# Side-chain replacements in a minibinder against chorismate mutase

The target is chorismate mutase from Bacteroidota.

Target sequence: MKKGLIITGMLLAGLVNANAQTQTAPKQDTLTMFRGKINQLDKEIVHLLGERMAAARAIGTYKMNHKIEVTQSARFNEVLQKAISQGKEEGLSEEFIKALYEDIHKESIRQQEALKQ

Starting binder sequence: SPSATSDEIEAALIPLFDGMDELFAAAKANPGMSEEEFARRFQEAKQRALGDSEDLNRAFERFKEDIFDEFDEALDDGNVKRLFRAAMSQ

Co-folded model of the target and the binder:
């Protein structure tokens, strides 16, 4: 059964702000610091999505070599429910998480299917 | 410190999956293989593919449930499934 590539809630939660620091600085330096932290978080989000897609490609390669179909399963709904629960703890709406994970899932399938080409 | 790239993770996971496939075949051919022997060989496959790289081992741990689910679905031998579940639960 293909569960897709689950980004564990620990991973997302741990990356959002595990290492945030306060700085003592004038107002201008403070604003620059927040821009830097947001930029770093954006890089981490994209990197983790890339890691997820790398695992999806590796799994897809294995399935192709063993003539196993790349399938979508009810396990995406299980992944989605875990993400909704974890997103609630992070202050993220269910609607946002649904949209996000649908796009993640769709990209994961696209990359796995592209391996057949 | 910099994290492993998407390409580096993919490049490490592919030979890991090949090593796991060899182990699955060995366990199917030897139904008496113990959980301890299977786990030892699984750890050896991980060591060969991921080495001591903190980033690669962390990436494996992040995707451990996904990896388990994909291979568990693909396996057709109940004893191999049991051995694999035990090894992945560590």
């Amino acid at each position: 059964m293909k569960k897709g590539l689950i980004i564990t809630g620990m991973l997302l939660a741990g990356l959002v702000n595990a290492n945030a620091q306060t700085q003592t600085a004038p107002k201008q330096d403070t604003l620059t610091m927040f821009r830097g932290k947001i930029n770093q978080l954006d890089k981490e989000i994209v990197h983790l999505l890339g890691e997820r897609m790398a695992a999806a490609r590796a799994i897809g390669t294995y399935k192709m070599n063993h003539k196993i179909e790349v399938t979508q399963s009810a396990r995406f709904n299980e992944v989605l429910q875990k993400a909704i629960s974890q997103g609630k703890e992070e202050g993220l709406s269910e609607e946002f998480i649904k949209a996000l994970y649908e796009d993640i899932h769709k990209e994961s399938i696209r990359q796995q299917e592209a391996l057949k080409q | 410190s910099p994290s492993a790239t998407s390409d580096e993770i993919e490049a490490a996971l592919i030979p890991l999956f090949d090593g796991m496939d060899e182990l699955f075949a060995a366990a199917k051919a030897n139904p008496g293989m113990s959980e301890e022997e299977f786990a030892r060989r699984f750890q050896e496959a991980k060591q060969r593919a991921l080495g001591d790289s903190e980033d690669l081992n962390r990436a494996f741990e992040r995707f451990k449930e996904d990896i388990f689910d994909e291979f568990d679905e693909a396996l057709d031998d109940g004893n191999v499934k049991r051995l694999f579940r035990a090894a992945m639960s560590q």

All structures and binding outcomes here are computed predictions, and none has been tested by experiment.

## Trial 1: I14→V

Grafting I14→V onto the starting binder leaves its predicted grip on the target unchanged. In the binder's first helix, I14 rests against target A58. The smaller valine keeps that contact and also meets target T61, which suggests that either branched hydrophobic side chain can cover this spot. Elsewhere, binder E70 and E73 pick up contacts with target R75, while binder S3 loses target H47. The starting design is kept.

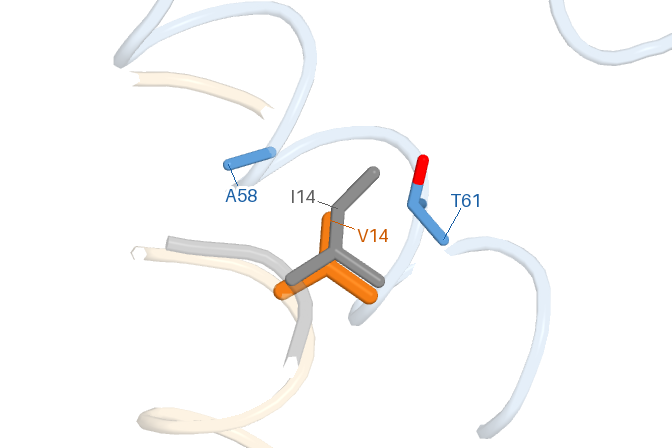
Close-up of I14→V, with the old side chain in gray, the new one in orange, and target A58 and T61 in blue. Throughout, dashed lines are the polar contacts of just the one model drawn; some don't hold up in repeat predictions, and the text doesn't count them.

## Trial 2: D21→Y and F71→H

Together, D21→Y and F71→H leave modelled binding about where it was. D21, in the first helix, lies against target Y62 and H66 and hydrogen-bonds to both. Tyrosine retains the packing without the hydrogen bonds. In the third helix, histidine meets target Y62 as F71 does. Continued coverage of these target rings may explain the tolerance. Neither replacement is carried forward.

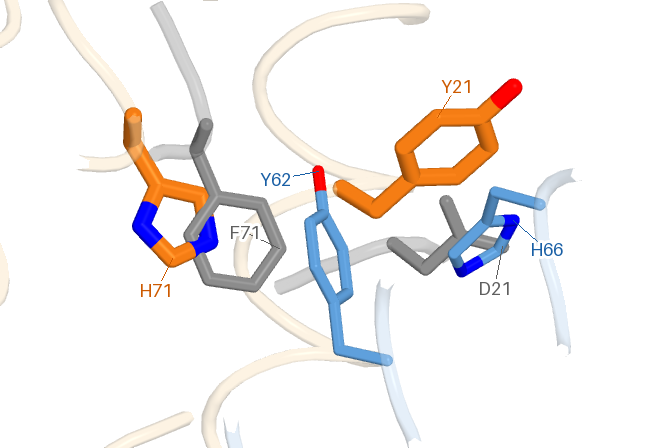
D21→Y and F71→H beside target Y62 and H66.

## Trial 3: E73→V

If the binder takes on E73→V, its engagement with the target is expected to be preserved. E73 sits in the third helix with no steady partner on the target, and valine only grazes target R75. Removing the charge therefore seems to cost little, while the new hydrophobic surface finds little to cover. The starting design stays in place.

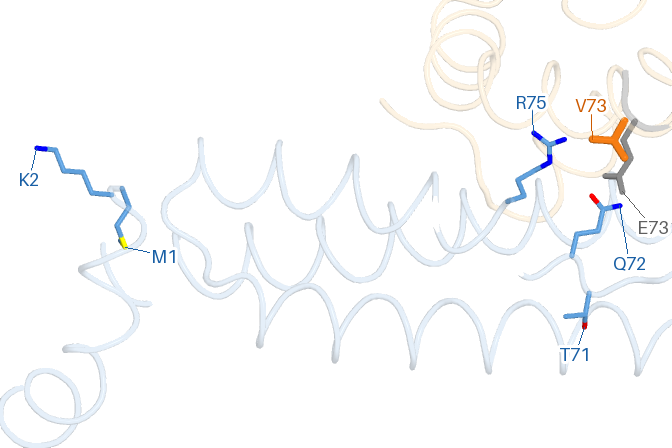
E73→V with target T71, Q72 and R75.

## Trial 4: E73→A

Swapping in E73→A is predicted to give an equally good binder. Like valine, alanine makes only marginal contact with target R75. Similar results for acidic, branched and small side chains suggest that binder position 73 lies outside the working interface. E73 is retained.

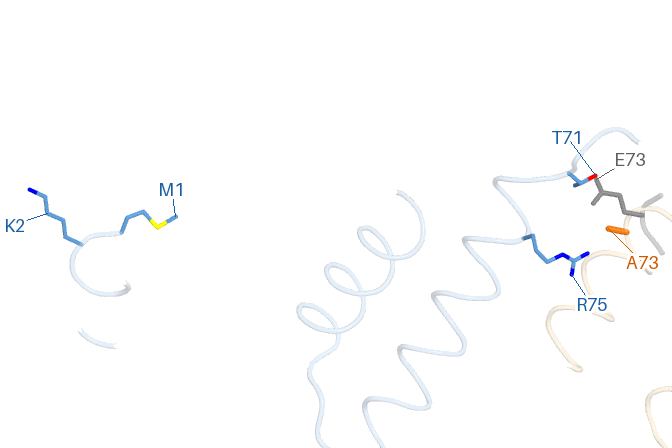
E73→A with target T71 and R75.

## Trial 5: E10→V and E70→F

The variant carrying E10→V and E70→F, modelled with the target, appears to be a weaker binder. In the starting design, E10 of the first helix lies against target A54 and R57 and forms a salt bridge with the arginine. E70 of the third helix touches target I59 and pairs with target K63.

The variant cannot be placed reliably on the target, so its new contacts are unknown. Losing a charge pair on both helices at once is a plausible cause, but neither replacement can be blamed individually. Both are dropped.

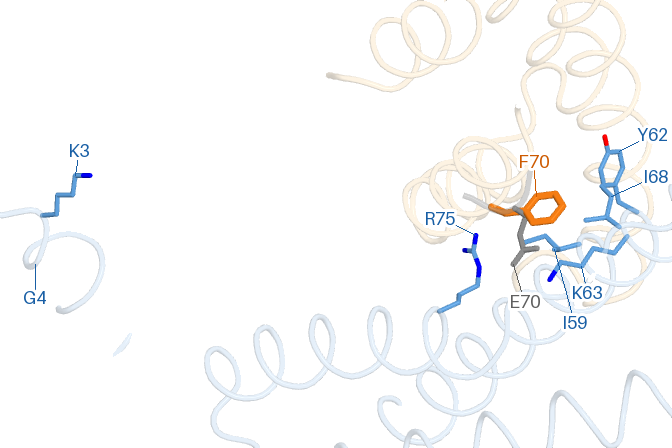
E70→F with target I59, Y62, K63, I68 and R75.

## Trial 6: S6→G and E70→W

Grafting S6→G and E70→W onto the best design so far loosens its predicted grip. S6, early in the first helix, sits against target G50 and hydrogen-bonds to that residue's backbone and to target R57. Glycine has no hydroxyl and generally destabilizes helices, while tryptophan puts a bulky ring in place of the acid that pairs with target K63. Either could contribute, but the modelled arrangement is too uncertain to show new contacts. The starting design is kept.

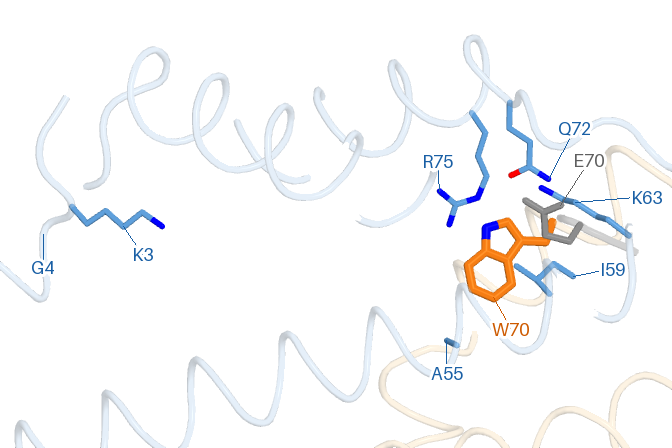
E70→W with target A55, I59, K63, Q72 and R75.

## Trial 7: S3→T and D69→R

S3→T with D69→R leaves computed binding essentially unchanged. S3, in the binder's opening loop, rests on target H47, which threonine only brushes. In the third helix, D69 forms a salt bridge with target R75. Arginine instead brings a like charge near target R75 and K82, but also pairs with target E78. That new attraction may offset the repulsion. Neither replacement is adopted.

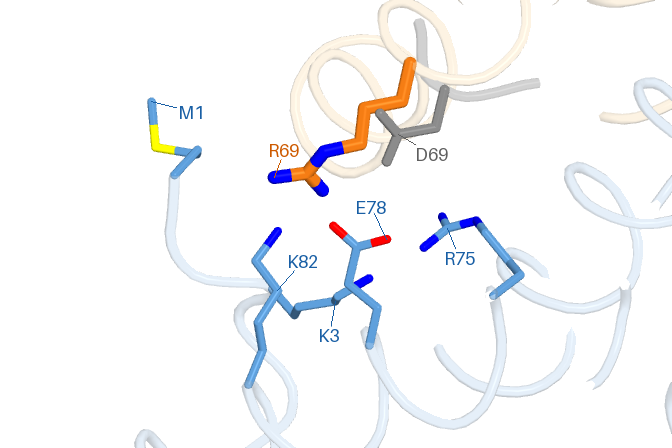
D69→R with target R75, E78 and K82.

## Trial 8: A4→I

If the binder takes on A4→I, its predicted engagement holds steady. A4, in the opening loop, makes a backbone hydrogen bond with target H47, whereas isoleucine scarcely reaches that residue. Binder S6 also loses its hydrogen bonds to target G50 and R57. The contacts do not explain why these losses are tolerated. A4 stays.

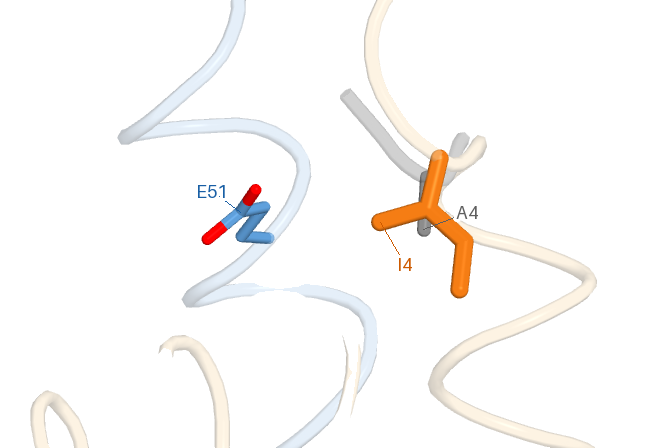
A4→I with target E51.

## Trial 9: S3→Q

Swapping in S3→Q gives a binder of about equal predicted strength. Glutamine lies against target H47, as serine does, and finds no additional partner. A longer neutral polar side chain thus seems to add little at this loop position. The starting sequence remains the best design so far.

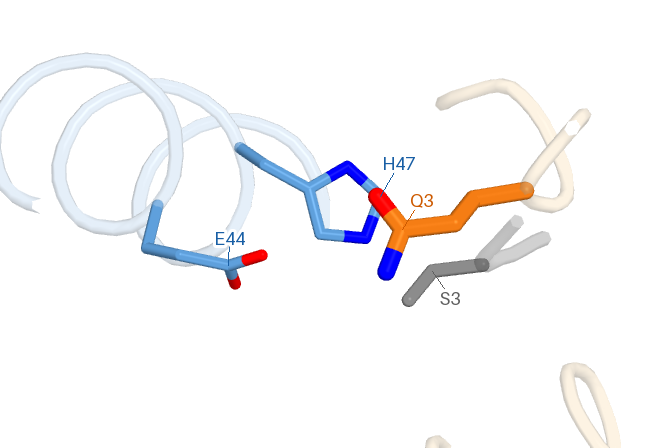
S3→Q with target E44 and H47.

## Trial 10: S3→R and A74→M

Modelled in complex with the target, the variant with S3→R and A74→M appears to be a far stronger binder. Arginine keeps the packing against target H47, adds a hydrogen bond to it and forms a salt bridge with target E44. In the third helix, A74 hardly reaches target I68, whereas methionine settles against target Y62, K63 and I68. Binder F71 also gains contact with target I59.

The pair appears to secure both ends of the interface, with a complementary charge at one and a long, flexible hydrophobic side chain at the other. This trial does not separate their contributions. Both are carried forward.

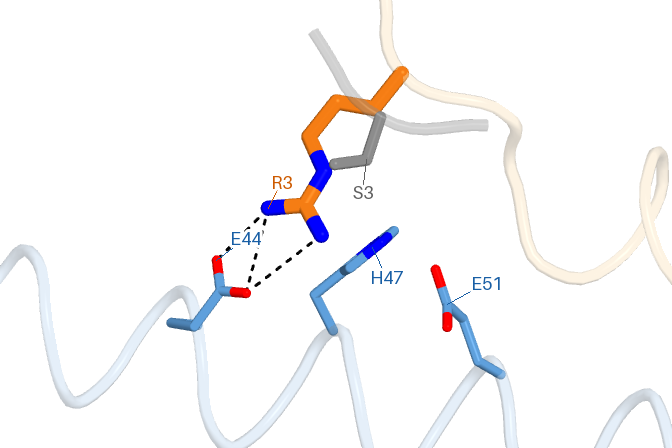
S3→R with target E44, H47 and E51.

## Trial 11: R3→V

Grafting R3→V onto the best design so far loosens its modelled grip. Valine still touches target H47, but its short, nonpolar side chain can neither hydrogen-bond to it nor pair with target E44. Because binder M74 is unchanged, the comparison indicates that arginine contributes in its own right, probably through its polar contacts. R3 is retained.

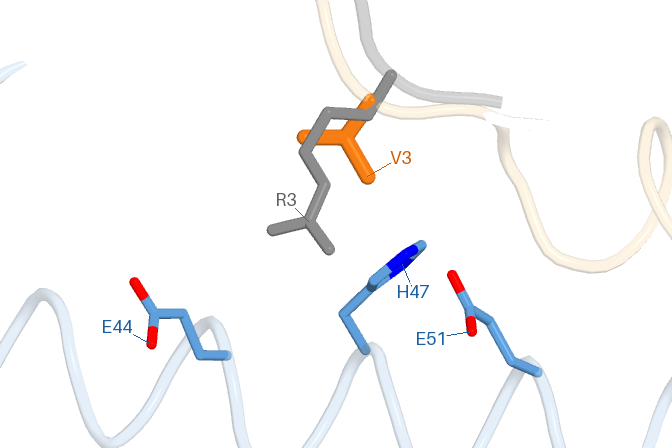
R3→V with target E44, H47 and E51.

## Trial 12: F63→M and E70→F

F63→M together with E70→F strengthens predicted binding. Both positions lie in the third helix. F63 contacts target E51, R52 and A55, and methionine keeps E51 and A55. In the best design so far, E70 forms salt bridges with target K63 and R75. Phenylalanine gives these up and lies against target I59, Y62 and K63.

Elsewhere, binder A59 meets target E51 and binder S6 gains a backbone hydrogen bond with target R57, while binder F71 and M74 lose target I59 and K63, respectively. Flexible methionine may let the helix seat better, although this pair alone cannot assign credit. Both replacements are carried forward.

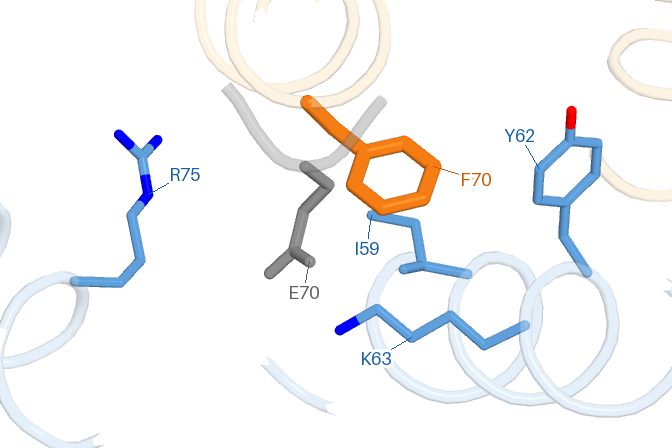
E70→F with target I59, Y62, K63 and R75.

## Trial 13: R3→Y and F70→W

If the binder takes on R3→Y and F70→W, its engagement is expected to be impaired. Tyrosine stays against target H47 but lacks arginine's hydrogen bond and its salt bridge to target E44. Tryptophan keeps target I59 and trades target Y62 and K63 for A55. In the first helix, binder S6 and E10 also lose packing against target G50 and A54. The lost polar contacts, the larger ring or both could be responsible. The pair is discarded.

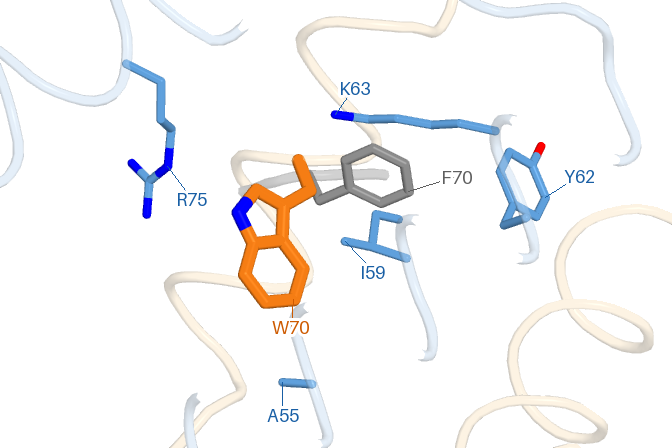
F70→W with target A55, I59, Y62, K63 and R75.

## Trial 14: R62→L

Swapping in R62→L is predicted to leave a weaker binder. R62, in the third helix, lies against target L48 and forms a salt bridge with target E51. Leucine only skims both, and binder A59 and M63 also lose contact with target E51. A new salt bridge between binder D66 and target R52 evidently does not compensate. Arginine probably suits this site because it offers both a long aliphatic stem and a positive tip. R62 stays.

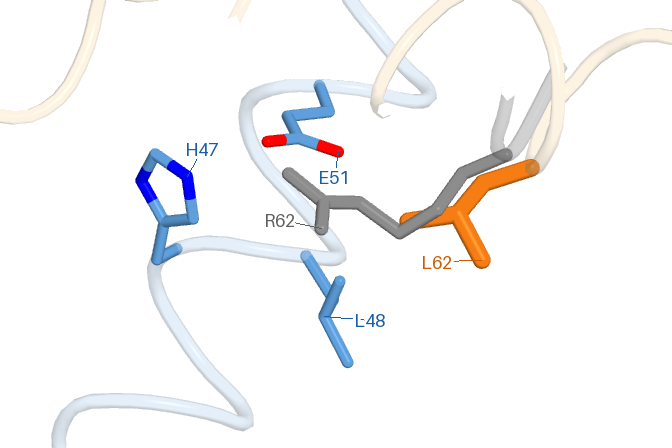
R62→L with target H47, L48 and E51.

## Trial 15: E10→H and F70→D

The variant with E10→H and F70→D, modelled on the target, seems no different as a binder. Histidine gives up the salt bridge to target R57 but lies against target A54, R57 and A58. Aspartate loses the ring's contacts with target Y62 and K63, keeps target I59 and pairs with target R75. Binder F71 and M74 regain target I59 and K63. These gains and losses may roughly cancel, and neither replacement is kept.

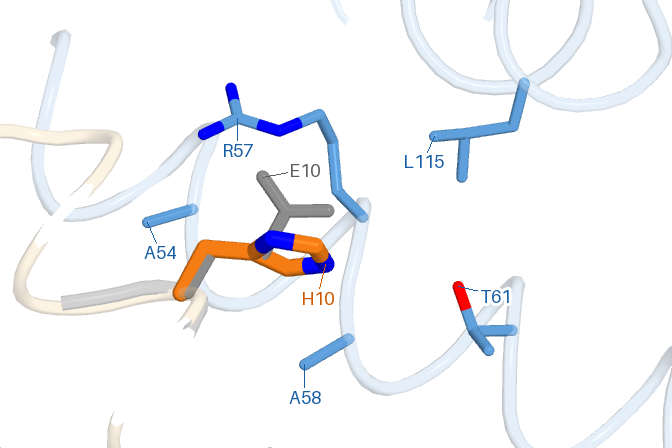
E10→H with target A54, R57, A58 and T61.

## Trial 16: A59→N and M63→K

Grafting A59→N and M63→K onto the best design so far loosens its computed grip. Both original residues, in the third helix, rest against target E51, and M63 also covers target A55. Asparagine makes a hydrogen bond to target E51, while lysine leaves both of methionine's partners and lies against target R52. Trading nonpolar packing for a positive charge beside an arginine is a plausible cost, though the asparagine's effect cannot be separated. Both are dropped.

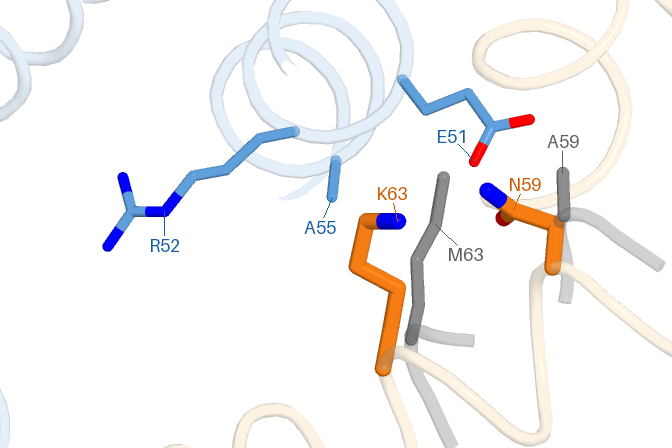
M63→K and A59→N with target E51, R52 and A55.

## Trial 17: R3→N and M74→L

R3→N with M74→L leaves predicted binding about the same. Leucine covers target Y62 and I68 as methionine does, and binder D69 gains contact with target R75. Asparagine touches target H47 but loses the hydrogen bond and the salt bridge to target E44.

The same losses accompany a worse result with valine, so the contacts do not fully explain this outcome. A polar residue may suit the loop better than valine, or leucine may compensate. R3 and M74 are retained.

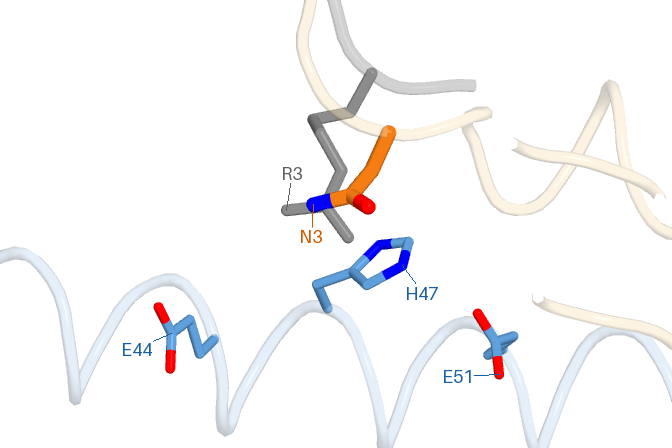
R3→N with target E44, H47 and E51.

## Trial 18: F70→E

If the binder takes on F70→E, its engagement is expected to be enhanced. Phenylalanine lies against target I59, Y62 and K63. The restored glutamate keeps target I59, reaches target R75 and forms salt bridges with both K63 and R75. Binder F71 and M74 also recover their contacts with target I59 and K63.

Glutamate seems to match a site where basic residues flank a hydrophobic one. This variant differs from that of trial 10 only by F63→M, which points to methionine as the source of the gain in trial 12. E70 is carried forward.

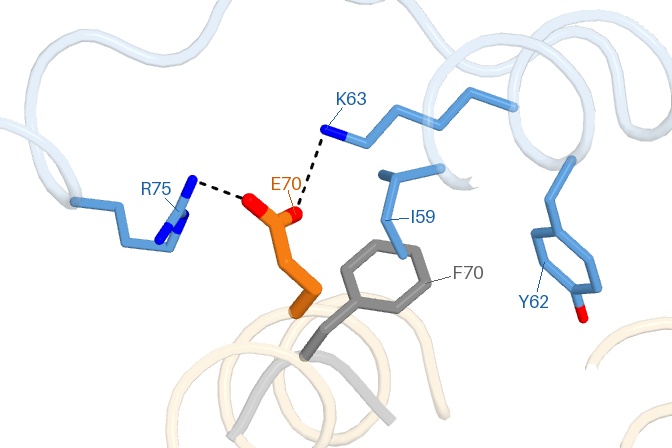
F70→E with target I59, Y62, K63 and R75.

## Trial 19: A4→Y and S6→F

Swapping in A4→Y and S6→F is predicted to leave a far weaker binder. A4 only grazes target H47 in this background, and tyrosine finds no steady partner. S6 fits against target G50 and hydrogen-bonds to it and to target R57. Phenylalanine loses those bonds and spreads over target H47, G50 and E51, while binder R3 loses its hold on target E44 and H47.

Since trial 8 tolerates the loss of S6 hydrogen bonds, displacement of the opening loop by added bulk may be the larger problem, although neither replacement is tested alone. Both are rejected.

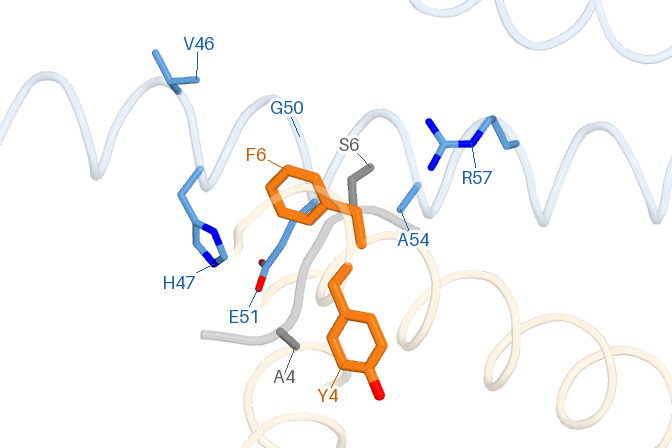
S6→F and A4→Y with target H47, G50, E51, A54 and R57.

## The best design and what the target favors

The best design overall comes from trial 18. It differs from the start by S3→R, F63→M and A74→M and is predicted to bind far better.

Final binder sequence: SPRATSDEIEAALIPLFDGMDELFAAAKANPGMSEEEFARRFQEAKQRALGDSEDLNRAFERMKEDIFDEFDEMLDDGNVKRLFRAAMSQ

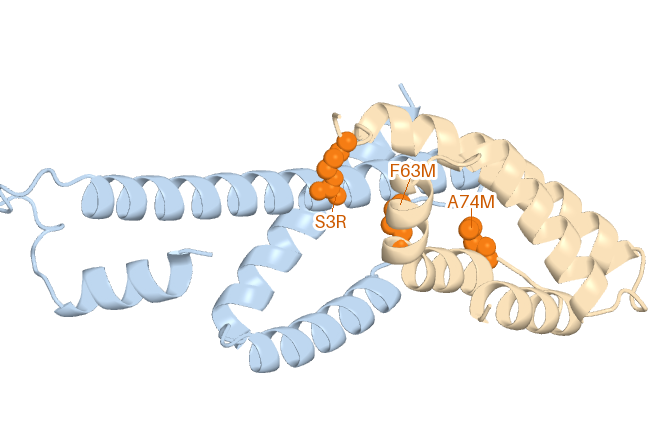
The whole final complex, with the target in pale blue, the binder in pale orange and the side chains that differ from the start as orange spheres.

The predictions favor a hydrophobic center bordered by complementary charges. Binder I9, L13, I14 and F17 cover target A54, A55, A58 and I59, although only position 14 is varied, and it accepts valine. On the third helix, methionine is favored over phenylalanine at position 63, and F71 lies against target I59 and Y62. A sizeable hydrophobic residue at binder position 74, methionine or possibly leucine, reaches target Y62 and I68.

Around this center, the predictions favor arginine at binder position 3 for target E44 and H47, arginine at 62 for target L48 and E51, and glutamate at 70 for target K63 and R75. A small polar residue at binder position 6 fits against target G50, with binder D7 and E10 pairing with target R57 nearby. Binder positions 21, 69 and 73 appear more permissive.

The predictions argue against valine at binder position 3 and leucine at 62, and they place phenylalanine below glutamate at 70. With less certainty, because the evidence comes from paired replacements, they also disfavor aromatic bulk at positions 4 and 6, tryptophan at 70, asparagine at 59 combined with lysine at 63, and removing the acids at 10 and 70 together.